Interviewer: How can a nanobody grip a surface that mixes oily patches with both kinds of charge? That is the problem at this site on a putative orfan protein from Tupanvirus.

The target sequence is: MMHFENLSEEEIIENRDKICFSHLLNNRKLSVPTLEKLLGYINLKQTLITQDLTPEFVVNFVLNEEYQEEDDEKTITIDLILQHQKFCRDDILKLYNNN

The starting nanobody is: QVQLQESGGGLVQAGGSLRLSCAASGRTRVRISGGWFRQAPGKEREFVATISINGGETYYTDSVKGRFTISRDNAKNTVYLQMNSLKPDDTAVYYCAAAKYYTDSYYLPERYDYWGQGTQVTVSS

Co-folded model of the target and the binder:
Amino acid sequence: MMHFENLSEEEIIENRDKICFSHLLNNRKLSVPTLEKLLGYINLKQTLITQDLTPEFVVNFVLNEEYQEEDDEKTITIDLILQHQKFCRDDILKLYNNN
Amino acid sequence: QVQLQESGGGLVQAGGSLRLSCAASGRTRVRISGGWFRQAPGKEREFVATISINGGETYYTDSVKGRFTISRDNAKNTVYLQMNSLKPDDTAVYYCAAAKYYTDSYYLPERYDYWGQGTQVTVSS
Repeated sequence: MMHFENLSEEEIIENRDKICFSHLLNNRKLSVPTLEKLLGYINLKQTLITQDLTPEFVVNFVLNEEYQEEDDEKTITIDLILQHQKFCRDDILKLYNNN
Repeated sequence: QVQLQESGGGLVQAGGSLRLSCAASGRTRVRISGGWFRQAPGKEREFVATISINGGETYYTDSVKGRFTISRDNAKNTVYLQMNSLKPDDTAVYYCAAAKYYTDSYYLPERYDYWGQGTQVTVSS
């Protein structure tokens, strides 16, 4: 098991094949640009619950069926997102409707 | 499912300019890392340029640096390639490509999940 407490975000990206993200996401906050580079490695529901996201990230990836690989990710609702994130429903709806 | 459509190719004199566009469409909005490749007759498809999902990272093959500029308009789901100071060696079919996930190997065609049909660029001397 890698000790990710000391890794930079660049080192996390470089070693993404070797990291247990289930554990990392519960113990550490990552920037949105880093989370974007970790798509395909991170579970979107856990990410939504544990990380500080932007409305753009949510609309582009969390609510995007193409990126919802696992069954639990396919059940994510706007209400669940609003429970764990600081932005409001209108922030999401403006971007979602413009897609 | 994402579909890519190139436009802007054509015939141009050496030293001239063209702007290629790659519009992405589909049932759901997809923000895709975008890139351009090109293929001249009898040659392998080669990397030209790539741009990250958020537009903050761009990379170019050495032969086009300073002459080509990649950009994107995420509201339109469109990636652009501005090609200036064109040379006969730039003659090729240009393909836009998009990757679903980040890759360090942005120069490899197999890392891209979606491809356009290609647009011919011909640079006469």

Designer: It needs to cover the oily parts while pairing the charges. Every structure and binding change here is computed, not measured. Numbering runs sequentially along each chain, without an antibody scheme, and all substitutions are the binder's.

Interviewer: What does Arg29Lys/Tyr101Ile/Tyr102Val do to affinity?

Designer: Lowers it sharply, by prediction, leaving no reliable pose. In the starting CDR3, Tyr101 lies against target Leu39, Gly40 and Tyr67 and hydrogen-bonds to Glu69, while Tyr102 rests on target Ile13, Arg16 and Lys37. Smaller aliphatic side chains probably cannot replace those rings.

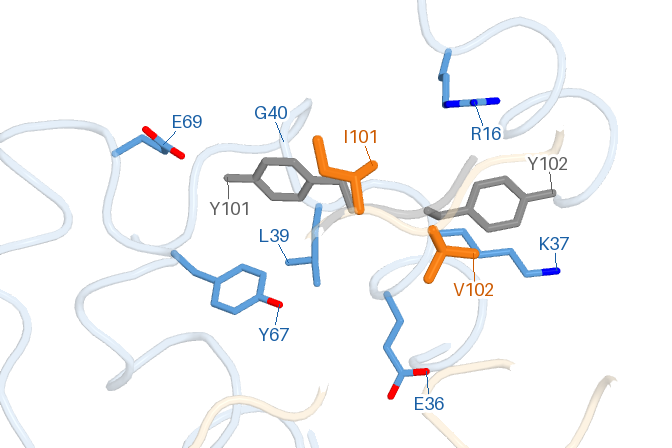
Tyr101Ile/Tyr102Val overlaid on the earlier pose near target Lys37 and Tyr67, with old side chains gray, new ones orange and target residues blue. In every panel, a dashed line is a polar contact in that particular model; the discussion ignores those that don't recur across predictions.

Interviewer: After Thr28Arg/Ile53Trp/Tyr114Val, how well does it bind?

Designer: Better, the prediction says, so this becomes the current lead. In CDR1, Arg28 reaches target Asn64 and Tyr96, where threonine made only glancing contact. In CDR2, Trp53 trades target Phe61 for Glu36. Val114 gives up a hydrogen bond to target Glu66, which binder Arg31 now salt-bridges, and binder Val30 settles against target Asn60 and Phe61. No single substitution can take the credit.

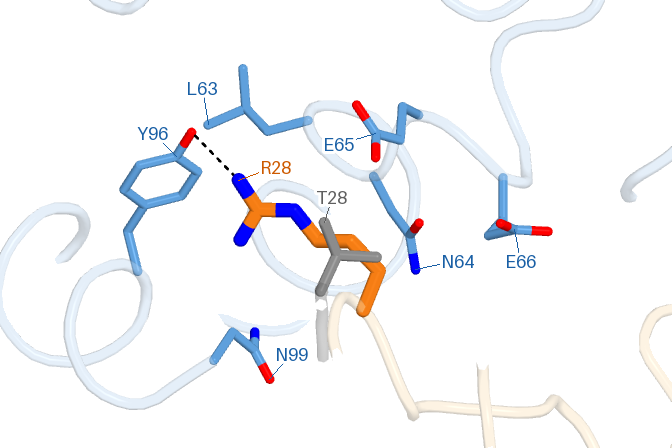
Thr28Arg near target Asn64 and Tyr96.

Interviewer: How does Arg31Tyr/Tyr102Glu/Asp104Gln compare with the current lead?

Designer: Its predicted binding is far worse. Glu102 pairs with target Arg16 and Lys37, but its ring is gone, as are the salt bridges from Arg31 to target Glu66 and Asp104 to target Arg16. The new charge pairs apparently cannot compensate.

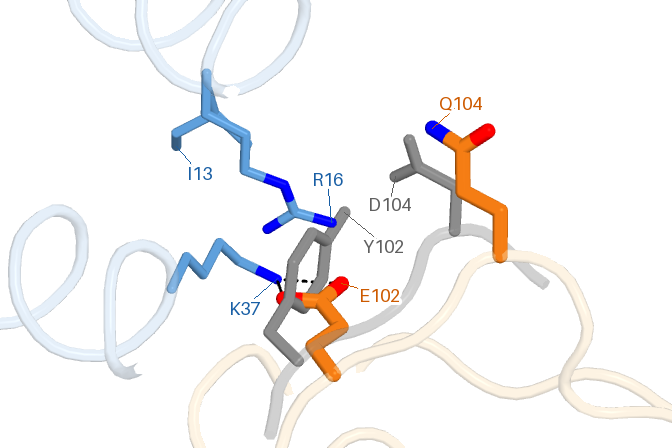
Tyr102Glu/Asp104Gln near target Arg16 and Lys37.

Interviewer: Would Val30Ser/Trp53Ser/Tyr101Leu strengthen binding?

Designer: No, it is predicted to weaken greatly, with no dependable pose. The serines strip nonpolar surface from contacts with target Phe61 and Glu36, and leucine cannot hydrogen-bond to target Glu69.

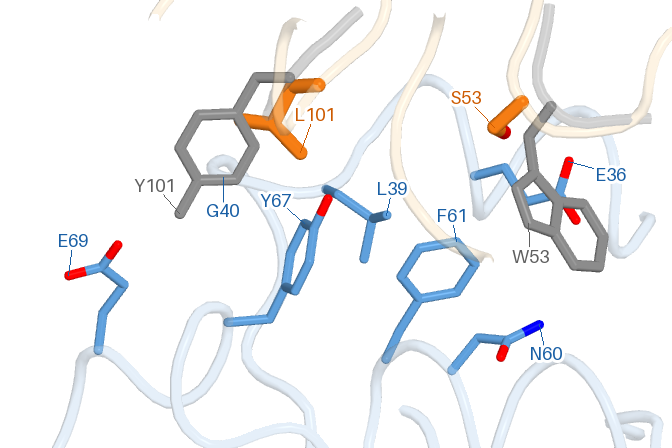
Tyr101Leu/Trp53Ser overlaid on the earlier pose near target Glu36 and Glu69.

Interviewer: Is Arg27Lys/Tyr101Arg/Tyr102Asn a gain or a loss?

Designer: A large predicted loss, and the pose is uncertain. Lysine keeps the charge Arg27 uses to pair with target Glu65, so I suspect the missing tyrosines.

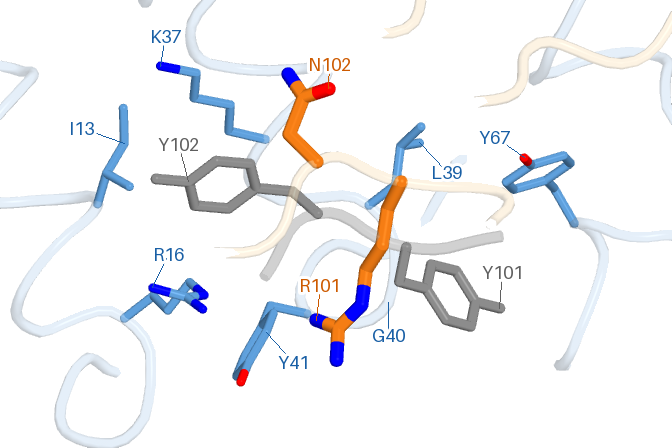
Tyr101Arg/Tyr102Asn overlaid on the earlier pose near target Lys37 and Tyr67.

Interviewer: Does Val30Thr/Ile32Ser/Trp53Leu at least match the current lead?

Designer: Yes, it roughly matches in the predictions, though the lead stays. Thr30 adds hydrogen bonds to target Asn60 and Asn99, and Leu53 lies against target Phe61. These may offset Ser32 losing isoleucine's packing on target Glu36 and Phe61.

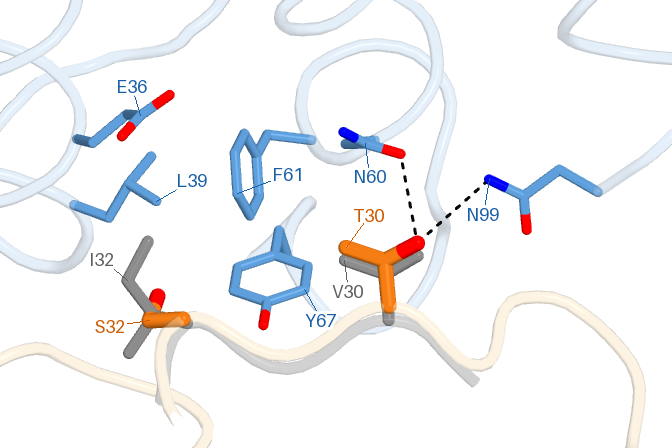
Val30Thr/Ile32Ser near target Asn60 and Phe61.

Interviewer: What happens to affinity with Ile32Leu/Trp53Thr/Tyr101Leu?

Designer: Predicted affinity drops steeply, and no clear pose emerges. Positions 32 and 53 have already tolerated change, which points toward the lost Tyr101 ring and hydroxyl.

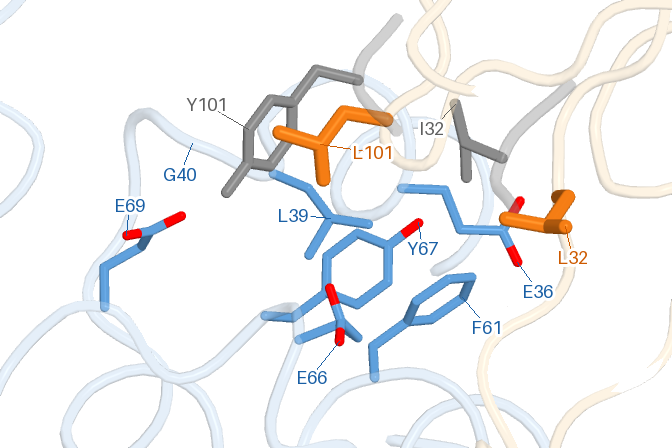
Tyr101Leu/Ile32Leu overlaid on the earlier pose near target Phe61 and Tyr67.

Interviewer: How well does Arg27Glu/Tyr102Val/Asp104Leu bind?

Designer: Probably much less well, as the computed pose is unreliable. Glu27 would put like charge beside target Glu65, while target Arg16 loses both its aromatic neighbor and its acidic partner.

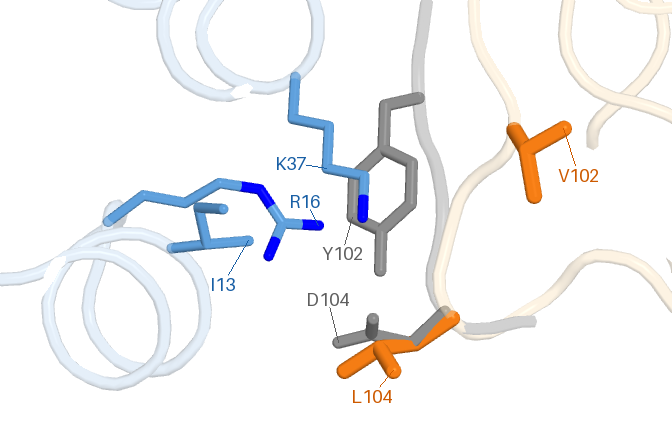
Tyr102Val/Asp104Leu overlaid on the earlier pose near target Arg16.

Interviewer: How does Arg28Thr/Arg29Lys/Trp53Ile compare?

Designer: It is predicted to bind better and becomes the current lead. Two positions revert: Thr28 drops target Tyr96 but lies against Asn64 and Glu66, and Ile53 returns to target Phe61. Lys29 makes no lasting contact, and its arginine only grazed the target. The contacts don't clearly explain the gain.

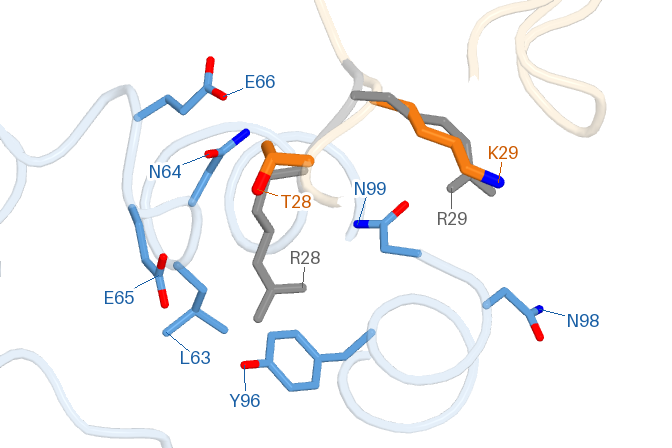
Arg28Thr/Arg29Lys near target Asn64, Glu66 and Asn98.

Interviewer: Would Ile53Phe/Glu57Tyr/Tyr101Trp make binding stronger?

Designer: No, much weaker by prediction, without a trustworthy pose. Tyr57 cannot keep glutamate's salt bridge to target Lys37. Trp101 is aromatic, but bulkier and without the hydroxyl, so a ring alone may not suffice.

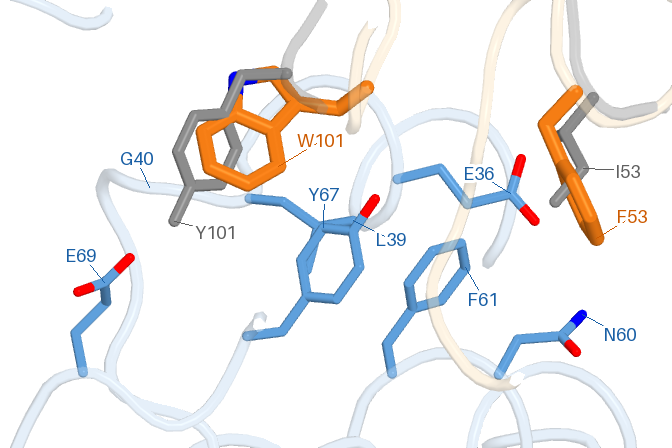
Tyr101Trp/Ile53Phe overlaid on the earlier pose near target Phe61 and Glu69.

Interviewer: Is Thr28Leu/Ile32Thr/Ile53Pro a gain or a loss?

Designer: A heavy predicted loss. The binder shifts, Thr32 moves to target Tyr67, Leu28 only brushes it, and Pro53 loses target Phe61. Binder Arg31 also parts from target Glu66. Keeping CDR3 intact seems insufficient.

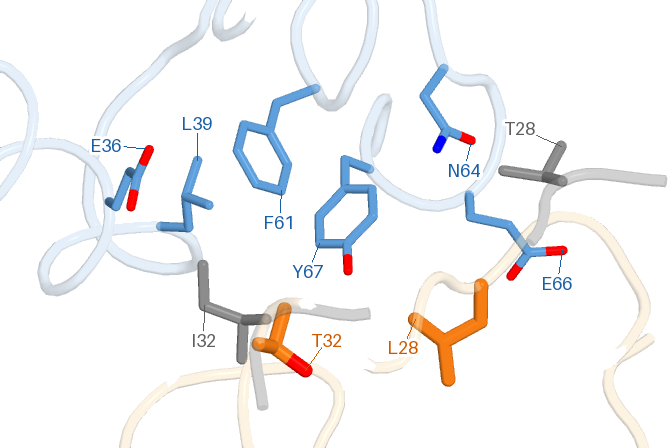
Ile32Thr/Thr28Leu near target Phe61 and Tyr67.

Interviewer: Is Arg27Gln/Tyr102Ser/Asp104Ser at least as good as the current lead?

Designer: No, it is predicted to fall far short, with no settled pose. Asp104 now only skims target Arg16, so likelier causes are losing the salt bridge to target Glu65 and uncovering target Ile13 and Lys37.

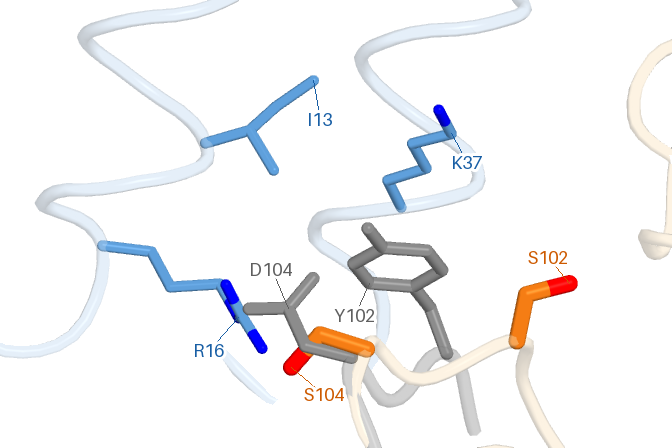
Tyr102Ser/Asp104Ser overlaid on the earlier pose near target Ile13 and Arg16.

Interviewer: What does Ile32Asp/Lys100Ala/Tyr102Ile do to affinity?

Designer: Cuts it severely in the prediction, leaving the pose in doubt. Lys100 lies along target Glu66 and Tyr67, hydrogen-bonds to the Glu66 backbone and salt-bridges Glu69. Alanine lacks that reach and charge. Asp32 may also repel target Glu36, and another tyrosine is gone.

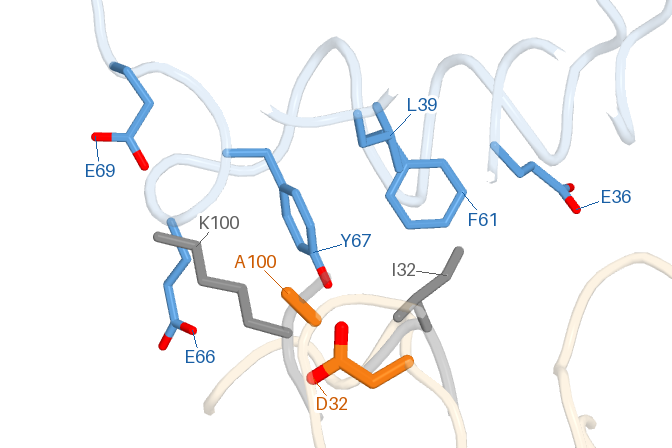
Lys100Ala/Ile32Asp overlaid on the earlier pose near target Glu36 and Glu69.

Interviewer: After Thr28Pro/Arg31Asn/Tyr101Arg, how well does it bind?

Designer: Far less well, by computation, with no convincing pose. Asn31 cannot salt-bridge target Glu66. Arg101 could in principle pair with target Glu69, but probably covers Leu39 and Gly40 poorly.

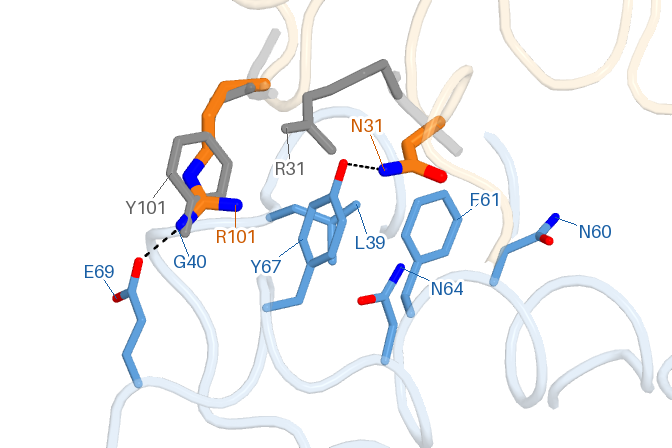
Tyr101Arg/Arg31Asn near target Leu39, Asn60 and Glu69.

Interviewer: How does Thr28Asn/Tyr101Ile/Tyr102Glu compare with the current lead?

Designer: Predicted binding is much worse, and the pose is unresolved. Position 28 has accepted quite different side chains, so removing both rings is the likelier cause.

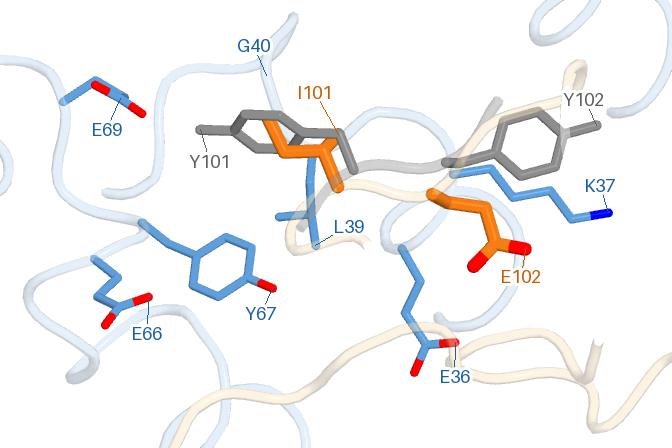
Tyr101Ile/Tyr102Glu overlaid on the earlier pose near target Lys37 and Tyr67.

Interviewer: Would Ile32Asn/Lys100Tyr/Tyr101Trp strengthen binding?

Designer: No, it is expected to weaken drastically, with no secure pose. Target Glu69 loses both lysine's charge and the original tyrosine's hydroxyl, and extra aromatic bulk seems no replacement.

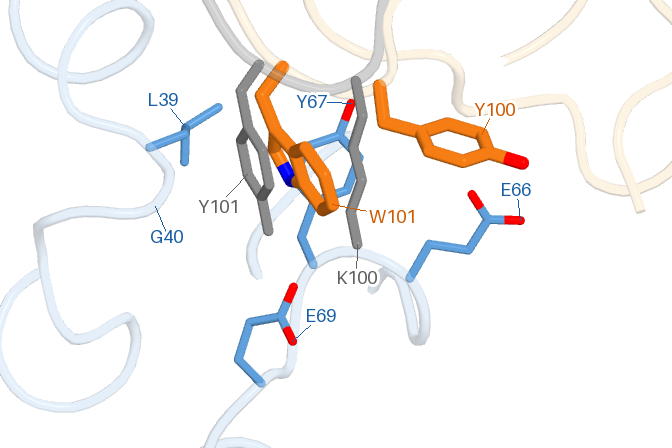
Tyr101Trp/Lys100Tyr overlaid on the earlier pose near target Tyr67 and Glu69.

Interviewer: Is Glu57Asn/Tyr101Ser/Tyr102Lys a gain or a loss?

Designer: A major predicted loss, without a credible pose. Target Lys37 loses its acidic partner and would face another lysine. Ser101 keeps a hydroxyl, but is probably too short to reach target Glu69.

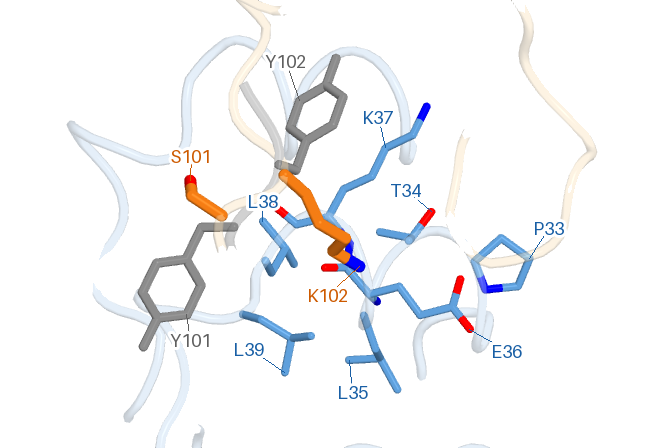
Tyr102Lys/Tyr101Ser overlaid on the earlier pose near target Lys37 and Leu39.

Interviewer: Does Arg27Lys/Asn54Leu/Tyr102Phe at least equal the current lead?

Designer: No, the prediction puts it well below. Leu54 nestles against target Glu36, Phe57, Phe61 and their neighbors, where asparagine hardly touched. But the binder shifts: Lys27 switches from target Glu65 to Glu66, and Phe102 keeps target Lys37 while losing Ile13 and Arg16. Better local packing may come at the expense of the overall fit.

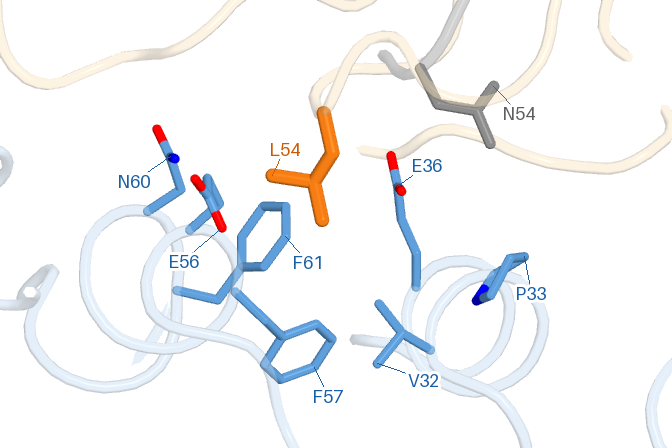
Asn54Leu near target Glu36, Phe57 and Phe61.

Interviewer: What does Ile32Asn/Tyr101Pro/Tyr102Pro do to affinity?

Designer: Lowers it greatly, by prediction, with no firm pose. The prolines remove both aromatic rings and probably distort CDR3.

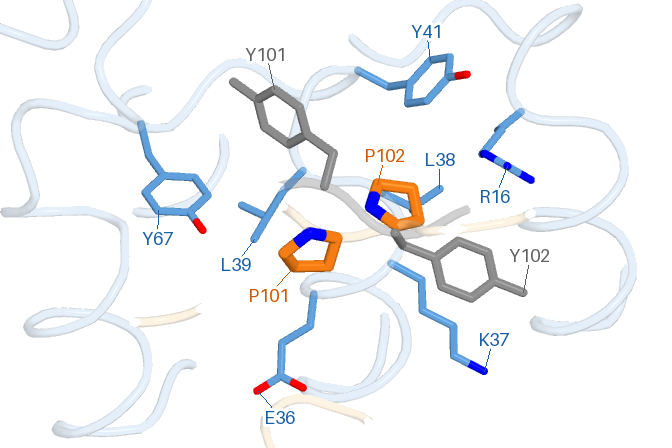
Tyr101Pro/Tyr102Pro overlaid on the earlier pose near target Lys37 and Tyr67.

Interviewer: Which design comes out best?

Designer: The lead reached through Arg28Thr/Arg29Lys/Trp53Ile, which has a confidently modelled interface and better predicted binding than the start. Its net changes are just Arg29Lys/Tyr114Val. Neither residue holds a steady target contact, so any benefit is probably indirect.

Its sequence is: QVQLQESGGGLVQAGGSLRLSCAASGRTKVRISGGWFRQAPGKEREFVATISINGGETYYTDSVKGRFTISRDNAKNTVYLQMNSLKPDDTAVYYCAAAKYYTDSYYLPERYDVWGQGTQVTVSS

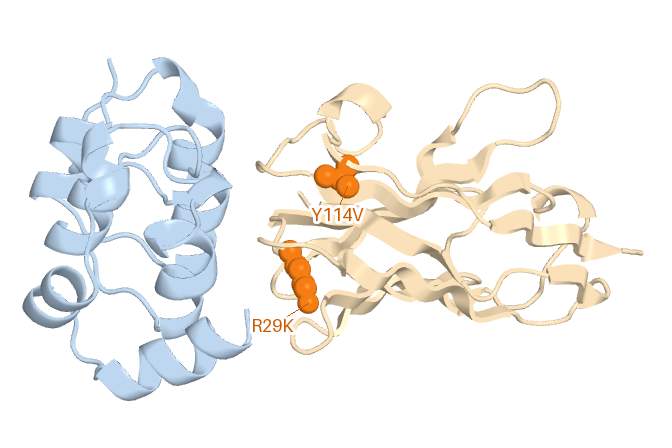
The final complex, with the target pale blue, the binder pale orange and side chains that differ from the start as orange spheres.

Interviewer: So what does this target want from a binder?

Designer: The predictions favor a CDR3 with Lys100 and Tyr101 meeting target Tyr67 and Glu69, and Tyr102 covering target Ile13, Arg16 and Lys37. Every mutant altering one of these fares far worse, though none is changed alone.

Around that core, they favor binder Arg27 and Arg31 opposite target Glu65 and Glu66, and binder Glu57 opposite target Lys37. Moderate nonpolar side chains at binder positions 30, 32 and 53 suit the patch around target Asn60 and Phe61, with some room for variation. They disfavor replacing the tyrosines, even with other aromatics, setting like charges together, and putting prolines in the contact loops.